The target was a DUF493 domain-containing protein from a Bacteroidota bacterium.

Target sequence: MTKNNGSNGKSNLFKKQGPSQPVDMQGQNLKFPVTFNLKAVMTGTRFDDDNKQDIVSVFMKLDIAYTYLDKKISKNGTYTSFTYKVTLGSKNQMYKMYEELRTIENLKFAL

Starting nanobody, numbered sequentially along the chain: QVQLQESGGGLVQAGGSLRLSCTASGRTLEDYAFGWFRQAPGKEREFVATVLWIIDDTDYADSVKGRFTISRDNAKNTVYLQMNSLKPEDTAVYYCAAKRMDPGSRPFEFPYWGQGTQVTVSS

All structures and binding effects were computed, not measured.

## Mutant 1: position 52

With methionine in place of the binder's Leu52, predicted binding was about equal to that of the starting design. This CDR2 leucine lay against target Lys39 and Phe109. Methionine also reached Val41 and Leu111, but the pose shifted and binder Met101 lost Leu111, perhaps cancelling the gain. Leucine stayed.

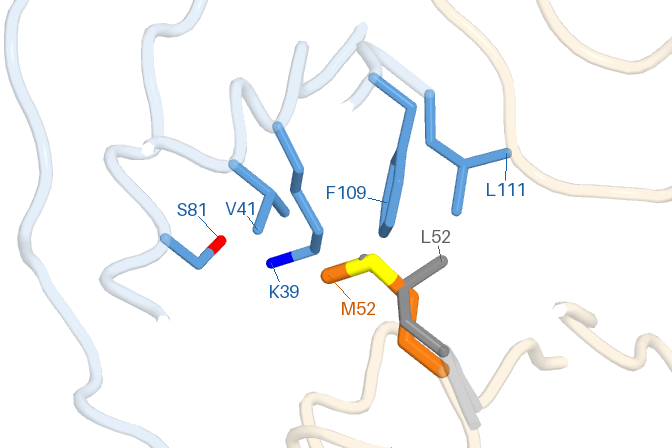
Methionine (new, orange) in place of Leu52 (old, gray), with target Lys39, Val41, Phe109 and Leu111 (blue). In every panel, a dashed line is a polar contact in that particular model; the text counts only contacts that most of the models share.

## Mutant 2: positions 107 and 110

Phenylalanine in place of Pro107 and threonine in place of Phe110 seemed binding-neutral in the model and were not kept. In CDR3, Phe107 retained target Met94, traded Tyr98 for Pro22, Leu30 and Phe36, and formed a backbone hydrogen bond with Val23. Position 110 remained marginal. Binder Asp57 and Asp59 each lost a hydrogen bond, which may have offset the wider packing.

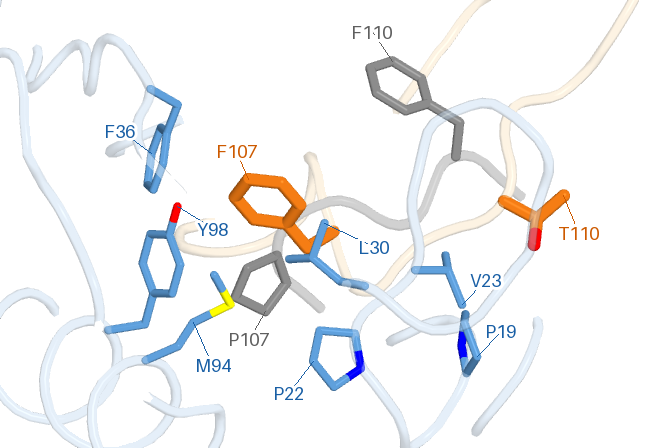
Phe107 and Thr110 mutations, with target Val23, Phe36 and Met94.

## Mutant 3: positions 31, 54, 55 and 103

With glycine in place of Asp31, asparagine in place of Ile54, proline in place of Ile55 and aspartate in place of Pro103, the binder's predicted hold loosened. Previously, Asp31 had paired with target Lys108, both isoleucines had met Tyr79, and Pro103 had rested on Arg102. The mutant could not be placed reliably, so contacts could not explain the loss. It was discarded.

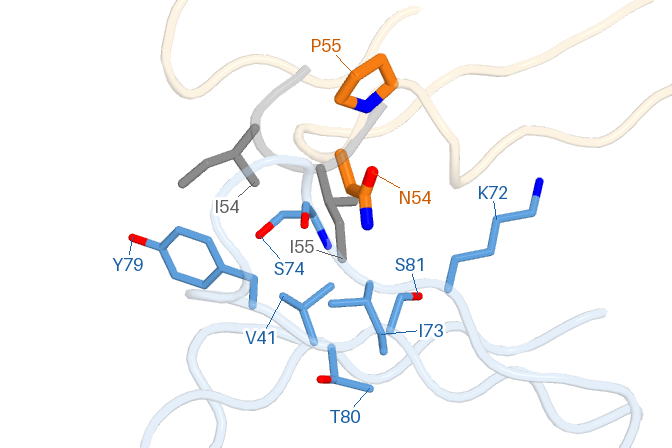
Pro55 and Asn54 mutations laid onto the earlier pose, with target Ser74, Tyr79 and Ser81.

## Mutant 4: position 58

With glutamine in place of Thr58, the target was expected to be bound about as well as by the starting design. Both CDR2 residues only grazed target Lys39 and Lys72, suggesting that little depended on this side chain. Threonine stayed.

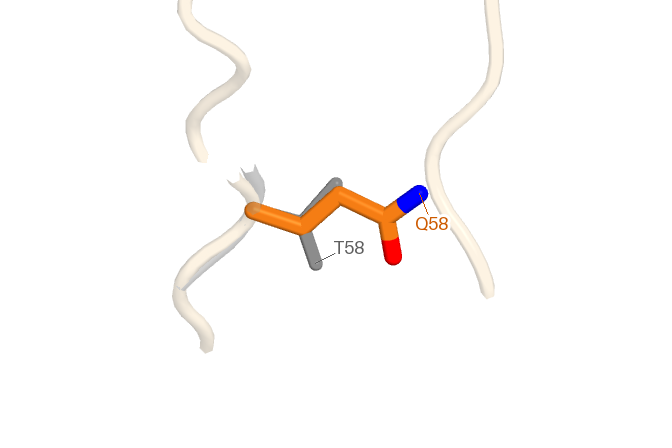
Glutamine in place of Thr58, with the old binder laid onto the new pose.

## Mutant 5: positions 55 and 99

Threonine in place of Ile55 and tyrosine in place of Lys99 were a non-event for predicted binding. Ile55 had covered target Ile73, Ser74, Tyr79, Thr80 and Ser81, whereas the smaller, more polar threonine kept only Tyr79 and Ser81. Tyr99 met target Leu111 as lysine had. A new hydrogen bond from binder Asp57 to target Thr83 may have compensated. Neither mutation was kept.

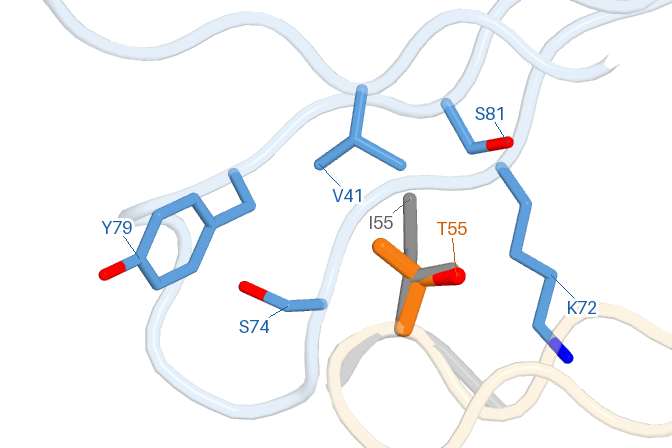
Threonine in place of Ile55, overlaid in the new pose, with target Tyr79 and Ser81.

## Mutant 6: positions 107 and 110

The mutant with glycine in place of Pro107 and histidine in place of Phe110 showed reduced predicted binding and was dropped. Pro107 had sat against the target's helical Met94 and Tyr98, while Phe110 had only brushed Val23. No dependable pose emerged. Glycine may have removed packing and made CDR3 too flexible, but its effect was not isolated.

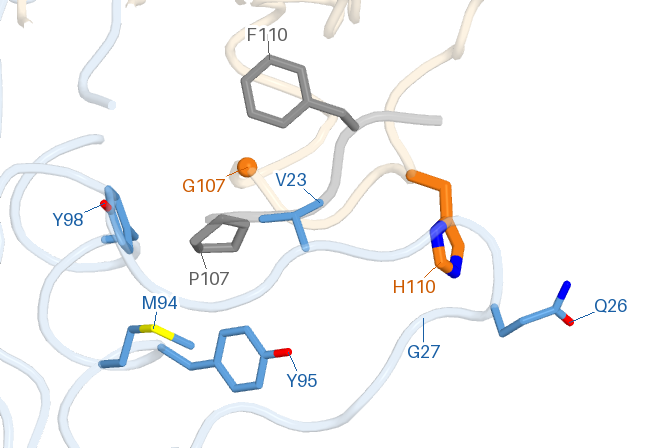
His110 and Gly107 mutations laid onto the earlier pose, with target Val23, Met94 and Tyr98.

## Mutant 7: position 58

The modelled interface with aspartate in place of Thr58 was about as good as the original. Aspartate turned a glancing contact into a salt bridge with target Lys72, while binder Lys99 slipped off target Leu111. The added charge pair brought no evident net benefit and was not kept.

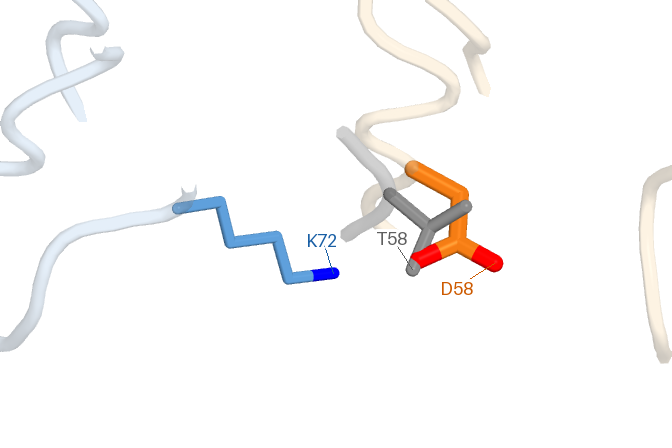
Aspartate in place of Thr58, with target Lys72.

## Mutant 8: positions 55 and 57

Valine in place of Ile55 and serine in place of Asp57 appeared neutral for computed binding. Valine still covered target Ser74, Tyr79 and Ser81. Serine gave up salt bridges to target Lys39 and Lys72 and a hydrogen bond to Ser81, but touched both lysines and hydrogen-bonded to Lys39, which apparently sufficed here. The starting design remained the best so far.

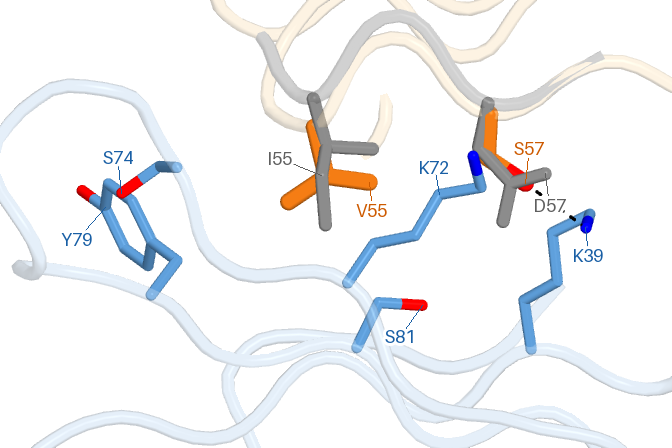
Val55 and Ser57 mutations, overlaid in the new pose, with target Lys39, Lys72 and Tyr79.

## Mutant 9: position 107

With methionine in place of Pro107, the predicted hold on the target was essentially unchanged. Packing moved from target Met94 and Tyr98 to Phe36 and Leu111, and binder Asp59 gained a salt bridge to target Lys39. One set of hydrophobic partners seemingly stood in for another. Proline stayed.

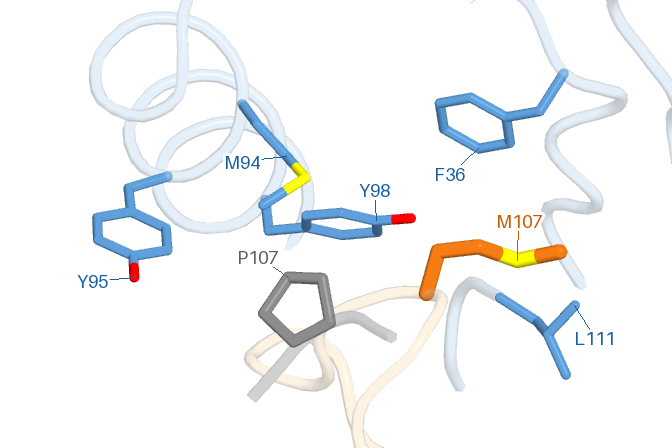
Methionine in place of Pro107, with target Phe36, Met94, Tyr98 and Leu111.

## Mutant 10: positions 54, 55, 99 and 108

With valine in place of Ile54, leucine in place of Ile55, asparagine in place of Lys99 and serine in place of Phe108, the target was expected to be bound about as well as before. The conservative CDR2 mutations preserved packing around target Tyr79, and Leu55 added Val41. In CDR3, Asn99 lost target Leu111, and Ser108 exchanged Leu30, Phe36 and Met94 for Tyr98. The ring at 108 thus looked dispensable, but none of the mutations was kept.

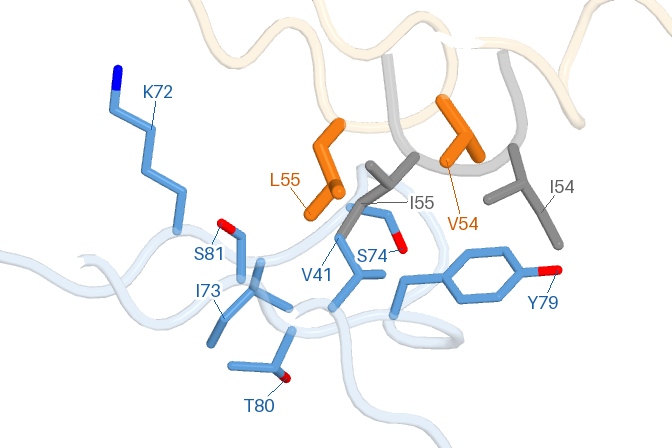
Leu55 and Val54 mutations, with target Val41, Tyr79 and Ser81.

## Mutant 11: positions 31 and 102

Asparagine in place of Asp31 and serine in place of Asp102 were a gain for predicted binding. In CDR1, the salt bridge from position 31 to target Lys108 became a hydrogen bond. In CDR3, Asp102 had lacked a stable partner, whereas serine lightly touched target Lys108 and Phe109. Binder Leu52 also gained target Leu111. Shedding two negative charges may have eased the approach to this partly hydrophobic strand, though neither mutation was tested alone. This became the best design so far.

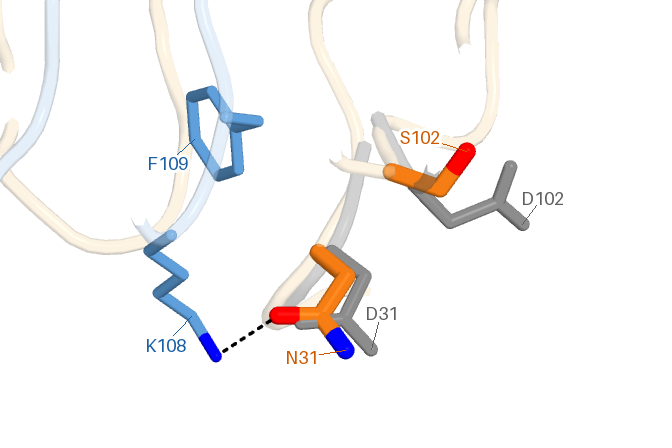
Asn31 and Ser102 mutations, overlaid in the new pose, with target Lys108 and Phe109.

## Mutant 12: positions 54, 55, 99 and 101

The mutant with leucine in place of Ile54, valine in place of Ile55, isoleucine in place of Lys99 and leucine in place of Met101 showed improved predicted binding over mutant 11. Leu54 kept target Tyr79 and extended to Lys108 and Phe109, while Val55 narrowed its contacts to Ser74, Tyr79 and Ser81. Position 99 still skimmed target Leu111, and 101 still covered Phe109 and Leu111. Leucine branches farther from the backbone than isoleucine, which plausibly helped 54 span two patches, but the gain belonged to the group. All four were carried forward.

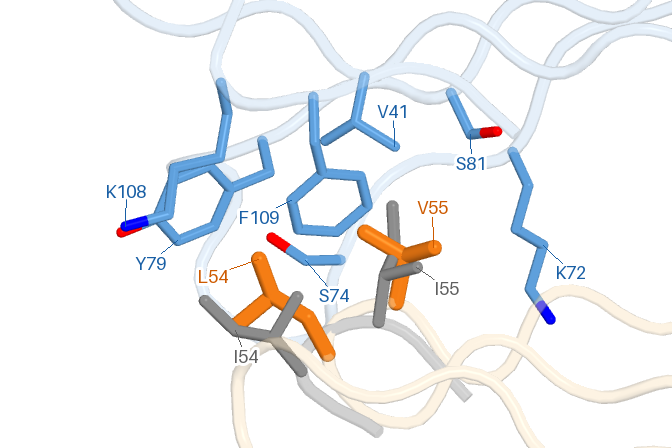
Val55 and Leu54 mutations, with target Tyr79, Lys108 and Phe109.

## Mutant 13: positions 57 and 58

The modelled interface with asparagine in place of Asp57 and glutamate in place of Thr58 was far worse than that of the best design so far. Asn57 hydrogen-bonded to target Ser81 and Thr83 but lost the Lys39 salt bridge, which the peripheral Glu58 did not replace. Binder Asp56 also lost its backbone hydrogen bond to target Lys72. The missing charge pair may have mattered, although mutant 8 had tolerated serine at 57 in an earlier background. Both mutations were dropped.

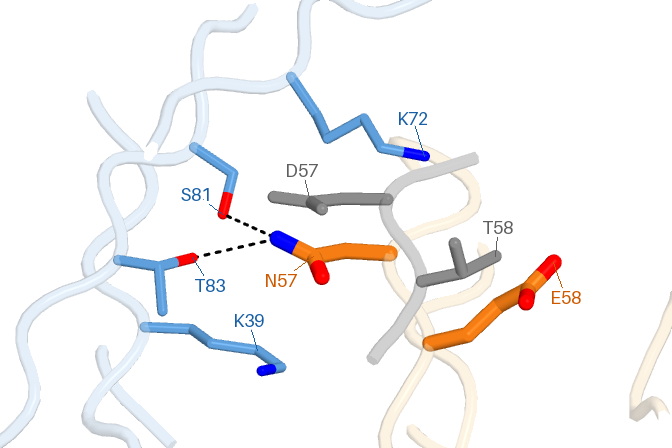
Asn57 and Glu58 mutations, with target Lys39, Lys72, Ser81 and Thr83.

## Mutant 14: positions 52, 55, 103 and 105

Tyrosine in place of Leu52, tryptophan in place of Val55, serine in place of Pro103 and leucine in place of Ser105 seemed to hurt predicted binding badly and were discarded. Leu52 had fitted against target Lys39 and Leu111, Val55 around Tyr79, and Pro103 against Arg102 and Lys108, while Ser105 had hardly reached Tyr98. Bulky aromatics may have crowded the CDR2 contact surface, but without a trustworthy pose this remained conjecture.

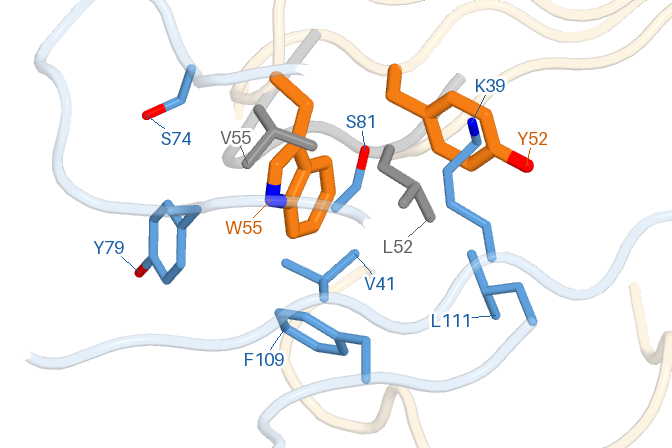
Trp55 and Tyr52 mutations, with target Lys39, Tyr79 and Leu111.

## Mutant 15: position 108

With leucine in place of Phe108, the binder's predicted hold tightened relative to mutant 12. Phenylalanine had contacted target Leu30 and Met94. Leucine settled on the helical pair Met94 and Tyr95, and binder Leu52 regained target Phe109. The smaller hydrophobic side chain probably suited the helix better and let the binder reseat. This became the best design so far.

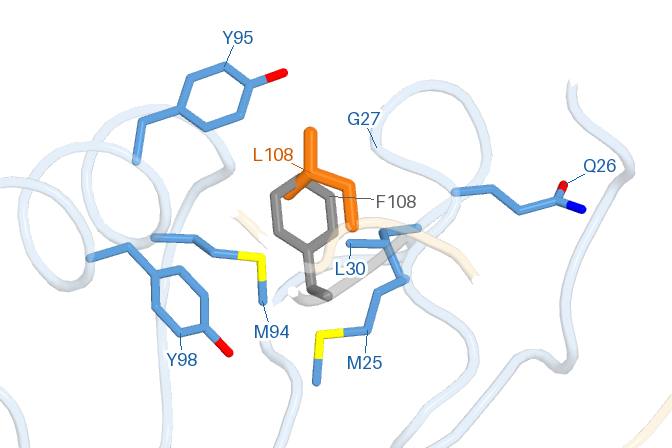
Leucine in place of Phe108, with target Leu30, Met94 and Tyr95.

## Mutant 16: positions 30, 103, 107 and 111

With leucine in place of Glu30, aspartate in place of Pro103, valine in place of Pro107 and methionine in place of Pro111, the target was expected to be bound far worse than by mutant 15. Target Lys108 lost its salt bridge with binder Glu30 and its packing with positions 103 and 54. Val107 retained target Tyr98 and Leu111, and binder position 111 stayed out of steady contact. Uncovering Lys108 was therefore a plausible cause. The mutations were dropped.

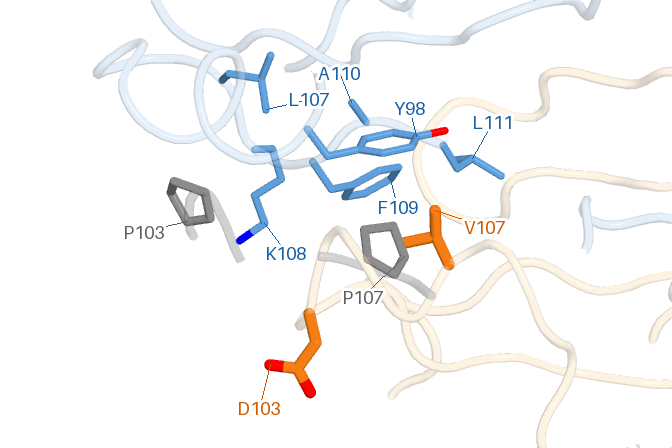
Val107 and Asp103 mutations, with target Tyr98, Lys108 and Leu111.

## Mutant 17: positions 54 and 56

Isoleucine in place of Leu54 and threonine in place of Asp56 were a loss for predicted binding and were not kept. Ile54 held target Tyr79 but no longer reached Lys108 or Phe109, and Thr56 lost the backbone hydrogen bond to Lys72. This fitted the proposed advantage of leucine at 54, although either mutation could have been responsible.

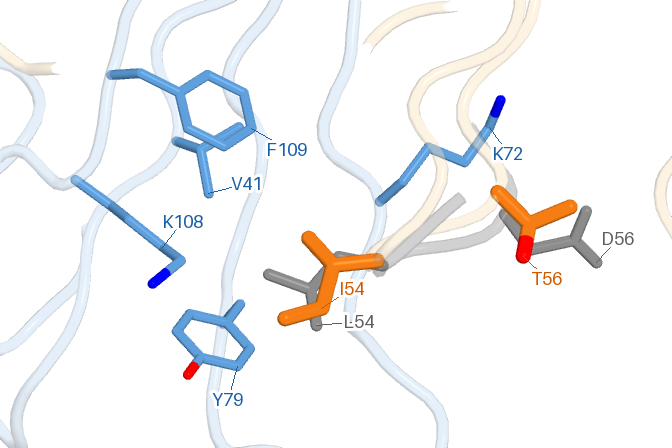
Ile54 and Thr56 mutations, with target Lys72, Tyr79, Lys108 and Phe109.

## Mutant 18: positions 31, 57, 99 and 108

The mutant with aspartate in place of Asn31, serine in place of Asp57, threonine in place of Ile99 and phenylalanine in place of Leu108 showed greatly reduced predicted binding and was discarded. Asp31 paired with target Lys108 again, but Ser57 lost the Lys39 salt bridge and the contacts with Lys72 and Ser81. Thr99 had no lasting partner. Phe108 left target Tyr95 for Pro22, Met25, Gln26 and Leu30, keeping Met94. Undoing the leucine at 108 probably contributed despite the added contacts, perhaps alongside weaker CDR2 anchoring.

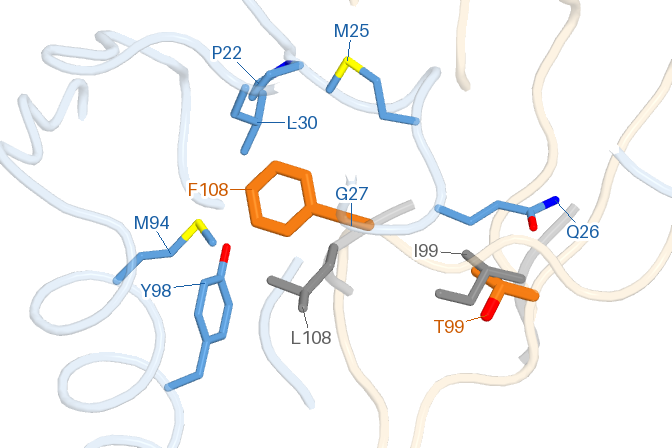
Phe108 and Thr99 mutations, with target Pro22, Met25, Gln26 and Met94.

## What the predictions favored

The best design overall was mutant 15: QVQLQESGGGLVQAGGSLRLSCTASGRTLENYAFGWFRQAPGKEREFVATVLWLVDDTDYADSVKGRFTISRDNAKNTVYLQMNSLKPEDTAVYYCAAIRLSPGSRPLEFPYWGQGTQVTVSS

It carried Asn31, Leu54, Val55, Ile99, Leu101, Ser102 and Leu108. Its predicted binding was far better than the starting design's, with moderate confidence in the modelled interface.

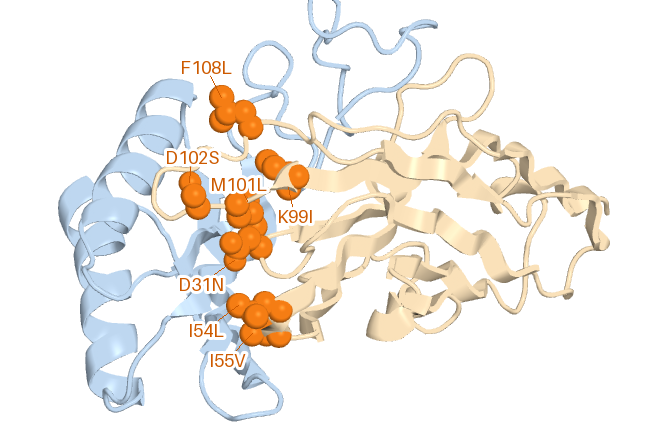
The final complex, with the target pale blue, the binder pale orange and the mutated side chains as orange spheres.

The predictions favored medium-sized aliphatic side chains at the center of the interface: binder Leu52 and Leu101 on target Phe109 and Leu111, Leu54 spanning target Tyr79 and Phe109, and Val55 beside target Ser81. On the target's helix, binder Pro107 met Tyr98, and Leu108 met Met94 and Tyr95. Leucine at 108 was the only improvement isolated by a single mutation.

Around this packing, the favored design engaged the target's lysines, with binder Asp57 and Asp59 at Lys39, the Asp56 backbone at Lys72, and Glu30 and Pro103 at Lys108. An extra salt bridge from binder position 58 brought no predicted benefit. The changes to avoid in the binder were a return to phenylalanine at 108 and, on the weaker evidence of combined mutations, large aromatics at 52 and 55, proline at 55, glycine at 107, replacement of Pro103, and loss of Glu30, Leu54, Asp56 or Asp57 from the improved design.